# Reshaping a minibinder against a UspA domain protein

The target is a UspA domain-containing protein from Eggerthellaceae.

Target sequence: MQFKKILVPFDGSEHALSALKVARGLAGDEASAEVHVVTVLLATTLASNYDPSARTLARSPLSLSHFNEYENMVSSVLDNAREDLKRDMGDAFEGASCHLVMEAVVSSSPAAGIVDYVDEHECDLVIMGRRGLGALRGVLGSVSYGVLHAVDIPVLTVK

Starting binder: NEEEEEEEEDEKIEKLAEILIEEFYEEEGFDENDLSFDNVDELIEKWIEFAKKKVKELFPDISPEELEDLMLKLIFVFHAEGRKIFKKLKKQ

All structures and binding effects described here come from computation, not experiment.

## Step 1

The binder swaps D10->N + K56->R + I75->D gave a predicted gain and became the running best. In helix 1, N10 still touched target T44, but the hydrogen bond to it now came from binder E14. Position 56 made no lasting contact and position 75 only grazed the target, so the contacts offered no clear explanation.

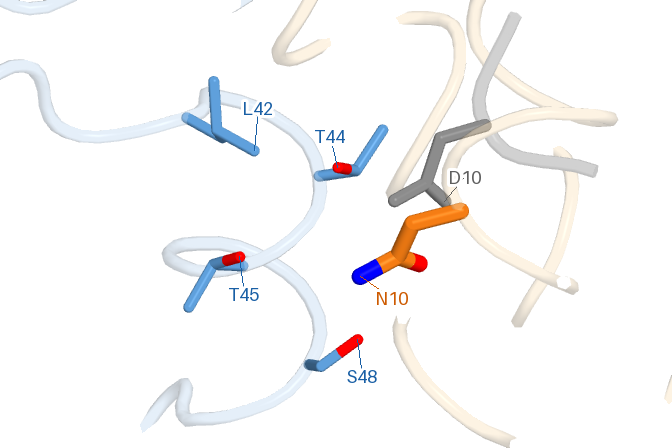
D10->N near target T44 and S48, with the old side chain gray, the new one orange and target residues blue. Only one of the repeated predictions is pictured each time, with dashes for its possible hydrogen bonds; the text follows the consensus of the predictions, so the two can differ.

## Step 2

With E6->T + E14->D + E81->Q, the modelled interaction got weaker, and no reliable pose emerged. Binder E14 and E81 had hydrogen-bonded to target T44 and S108, respectively, while E6 was peripheral. The shorter aspartate may have fallen short of T44.

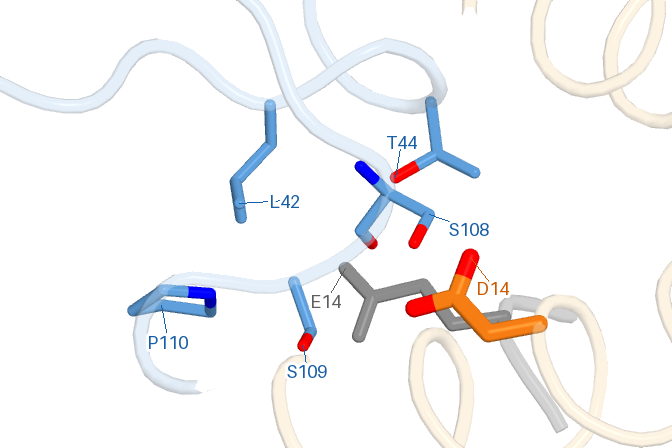
E14->D near target T44 and S109.

## Step 3

E32->P + L72->F + D75->T brought a large predicted gain and were carried forward. In binder helix 3, L72 had rested against target A47 alone, whereas F72 also reached Y50, R59, S60, P61 and L64. T75 settled against target L64, and the loop residue P32 stayed clear of the interface. The broad ring and the removal of a charge beside a leucine both plausibly suited this largely nonpolar patch.

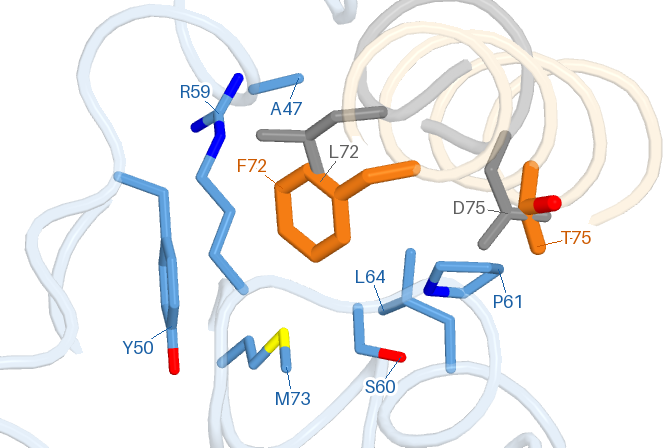
L72->F + D75->T beside target A47, Y50, P61 and L64.

## Step 4

A large predicted loss followed E14->K + H79->R + R83->I, leaving the binder's placement uncertain. Binder H79 had lain against target F67 and Y70, where arginine may have been too long. The other swaps put at risk E14's hydrogen bond to target T44 and R83's salt bridge with target E71.

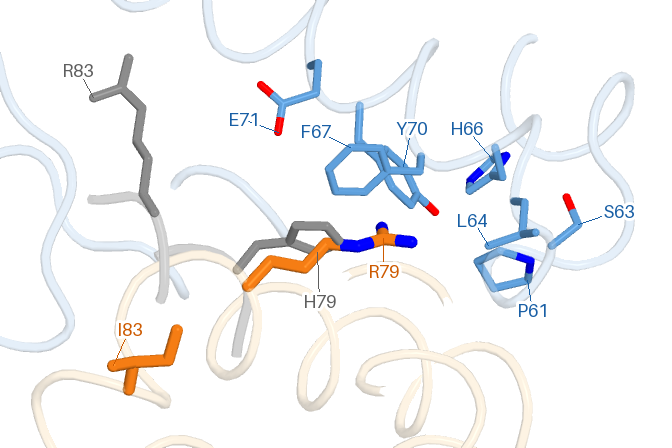
H79->R + R83->I near target F67, Y70 and E71.

## Step 5

N10->D + H79->L + A80->N made the modelled interaction much weaker, with no dependable pose. Binder A80 had sat against target V106 and S107, possibly too snugly for asparagine. Leucine at 79 also could not reproduce histidine's polar chemistry, and D10 restored a charge beside target T44.

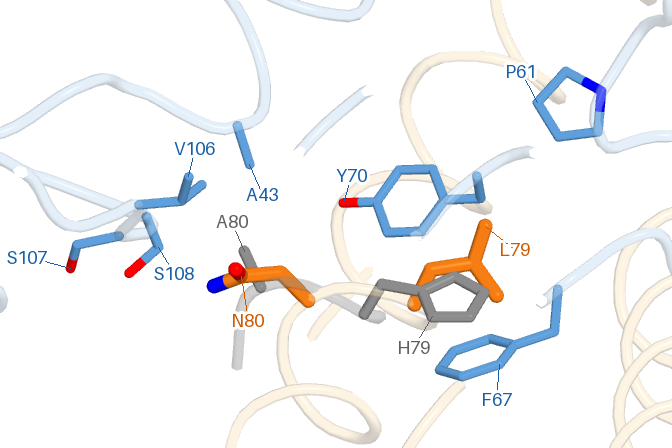
A80->N + H79->L near target F67, Y70 and V106.

## Step 6

For E14->N + F72->Y + K87->N, the predicted loss was large and the pose unresolved. Tyrosine added a hydroxyl to the binder ring nestled among target A47, Y50 and P61, perhaps without room or a partner for it. The asparagines shortened side chains that had reached target T44 and F67.

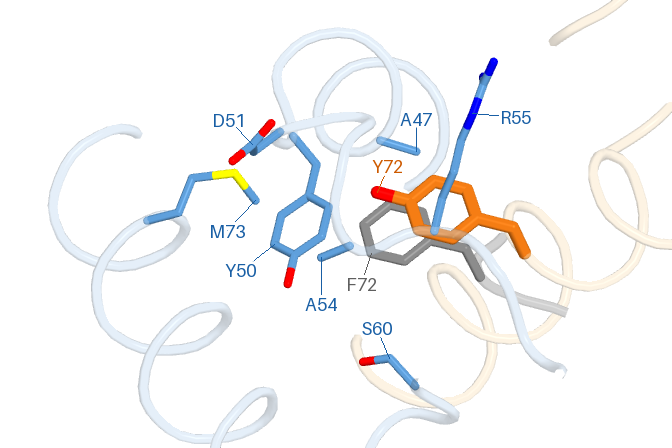
F72->Y beside target A47, Y50 and S60.

## Step 7

The modelled interaction got much stronger with F37->R + H79->G + G82->M, the new running best. In a binder loop, F37 had made no lasting contact, but R37 lay against target F67, hydrogen-bonded to N68 and formed a salt bridge with E71. In helix 3, M82 added contact with target F67, while G79 gave up most of histidine's contact with F67 and Y70. Trimming 79 may have let the neighbouring side chains close around F67, though no swap was tested alone.

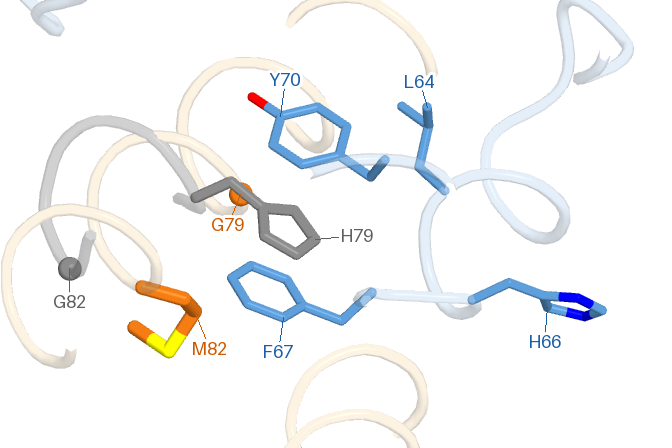
H79->G + G82->M near target F67 and Y70.

## Step 8

E68->P + K73->M + F86->S produced a large predicted loss. The pose shifted, binder positions 68 and 86 left target P61 and F67, and binder R37 lost its polar links. M73 removed a positive charge near target R59, but any benefit was apparently outweighed, perhaps by the lost ring or by proline straining helix 3.

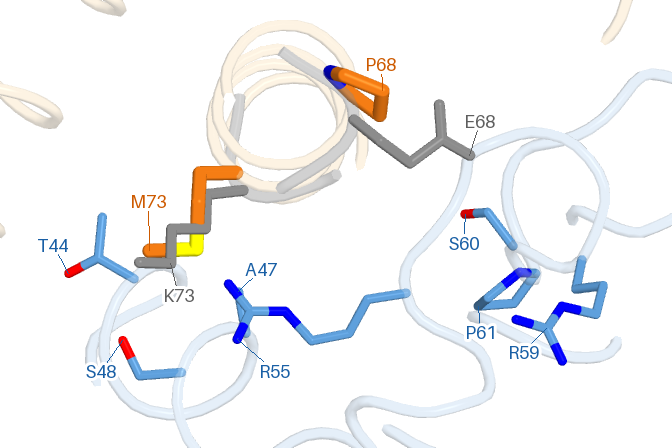
K73->M + E68->P near target A47, R59 and P61.

## Step 9

The single swap V77->I yielded a predicted gain and joined the running best. In binder helix 3, isoleucine kept valine's contacts with target A43 and S108 and also reached T44. Its extra carbon probably filled a small gap, outweighing the hydrogen bonds lost from binder N10 and K91.

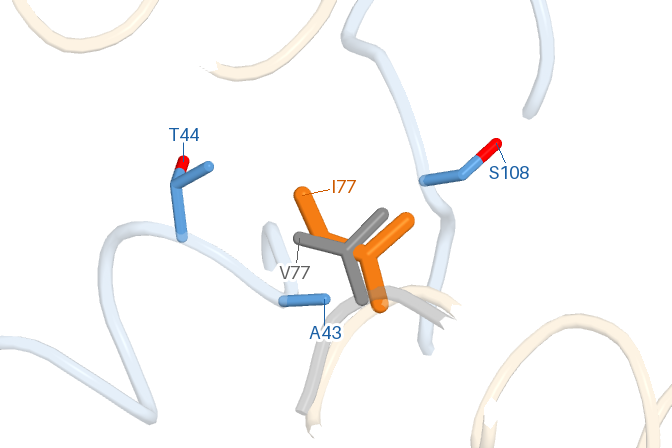
V77->I beside target A43, T44 and S108.

## Step 10

After I13->S + I48->F + K73->S, the modelled interaction was much weaker. The binder moved, and its helix 1 largely let go of target T44. In helix 2, F48 spread along target L57, R59, S60 and P61 but left L62, while both serines barely reached the surface. A bulkier residue in one place apparently could not offset smaller ones elsewhere.

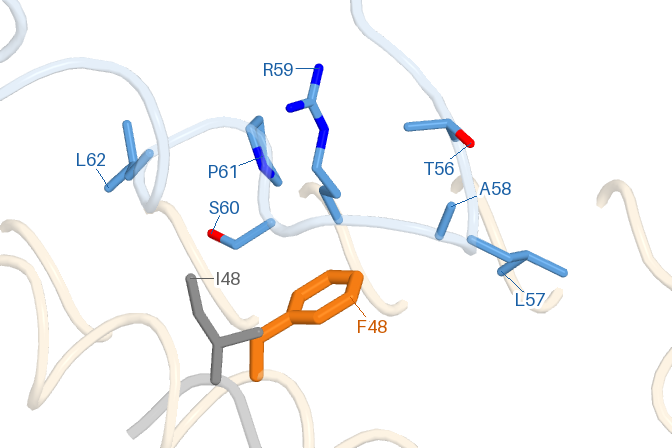
I48->F near target L57, R59, P61 and L62.

## Step 11

F86->L left predicted binding about the same, so the running best kept F86. Leucine also lay against target F67, suggesting that this binder position did not require an aromatic ring.

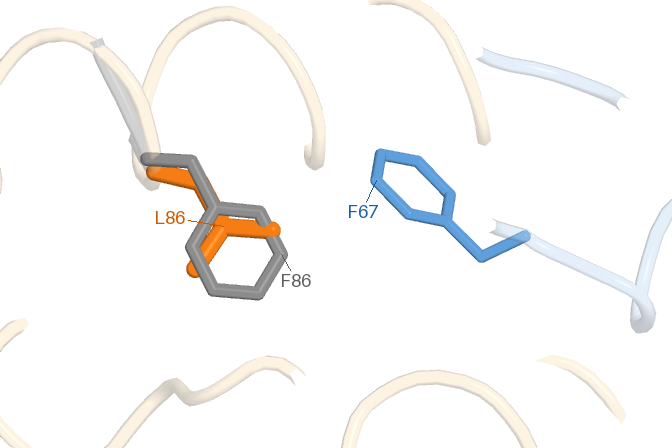
F86->L beside target F67.

## Step 12

E68->Q + F76->E + R83->A led to a large predicted loss and no trustworthy pose. Binder F76 had been surrounded by target A43, L46, A47, Y50, L64, Y70 and M73, and a charge in that hydrophobic pocket was probably costly. The other swaps altered residues touching target P61 and V74.

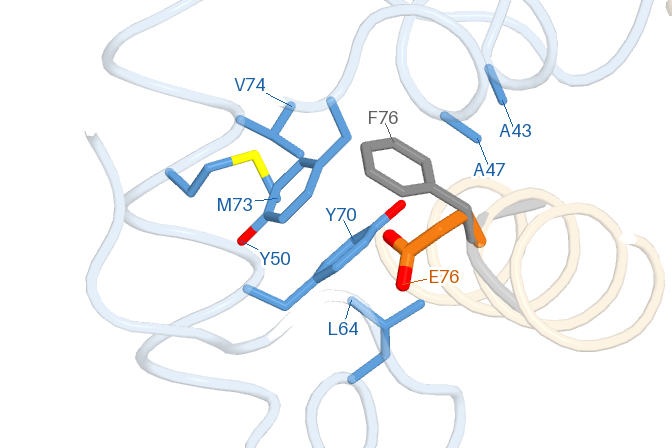
F76->E, overlaid on the earlier design's pose, among target A47, Y50, Y70 and M73.

## Step 13

V40->K + K73->D + F76->Y weakened the modelled interaction sharply, and the binder found no convincing placement. K40 put a charge where valine had met target F67, and Y76 brought a hydroxyl to the hydrophobic pocket. Either could have masked any attraction between binder D73 and target R59.

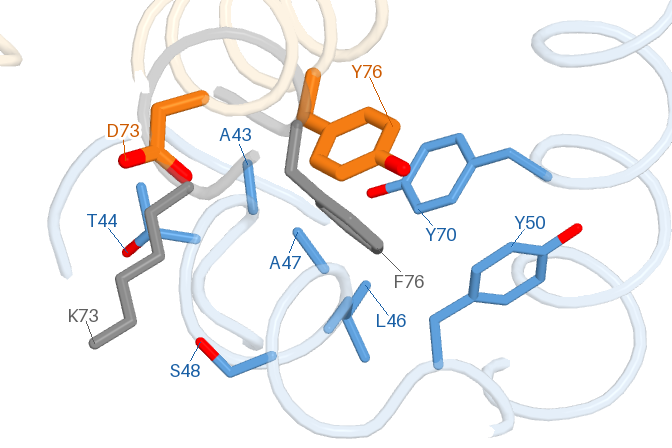
F76->Y + K73->D near target A47, Y50 and Y70.

## Step 14

The outcome of N10->D + I44->M + F72->N was a large predicted loss. Binder N72 only brushed target A47 and L64, giving up the ring's broad coverage, a likely contributor. Binder M44 kept target S65 but lost F67, and helix 1 loosened from target T44.

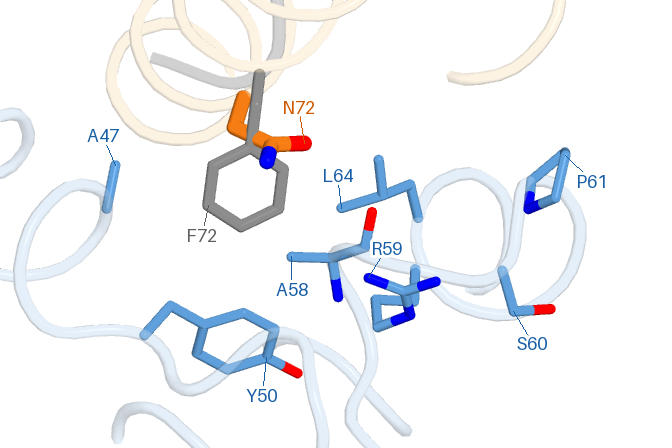
F72->N near target A47, Y50, P61 and L64.

## Step 15

With E4->N + E68->V + M71->A, the modelled interaction became far weaker. Binder E4 had been marginal, but E68 and M71 had both touched target P61, and neither shorter replacement did, suggesting that reach mattered here. Binder E14 also lost target T44.

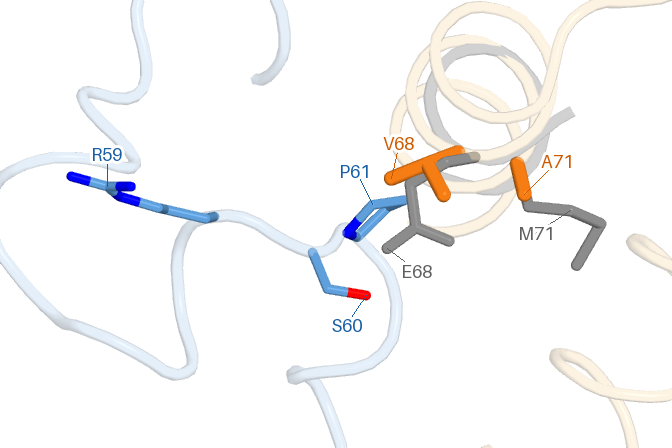
E68->V + M71->A near target R59, S60 and P61.

## What this target wants

The best design overall came from step 9 and combined the swaps kept in steps 1, 3, 7 and 9. It had a confidently modelled interface and a large predicted gain over the start.

Final binder: NEEEEEEEENEKIEKLAEILIEEFYEEEGFDPNDLSRDNVDELIEKWIEFAKKKVRELFPDISPEELEDLMFKLTFIFGAEMRKIFKKLKKQ

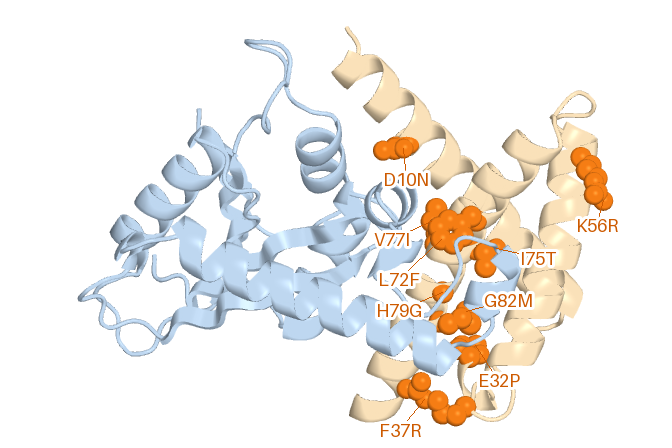
The final complex, with the target pale blue, the binder pale orange and side chains that differ from the start as orange spheres.

The predictions favor a hydrophobic core on binder helix 3: phenylalanines at 72 and 76 around target A47, Y50 and L64, an uncharged T75, and isoleucine rather than valine at 77. They favor covering target F67 with binder V40, I44, M82 and either phenylalanine or leucine at 86, with small residues nearby at 79 and 80. Binder I48, E68 and M71 supplied the reach to target P61.

Around this core, the models favor keeping binder N10, I13 and E14 against target T44, and E81 hydrogen-bonded to target S108. Complementary charges completed the rim: binder R37 with target E71, D69 with R59, K84 with D116, and K87 and K91 with E120.

The predictions argue against polar or charged replacements at 72 and 76, even tyrosine, and against shortening the side chains that reach target T44 and P61. Only V77->I and F86->L were tested alone, so the other preferences remain inferences from combined swaps.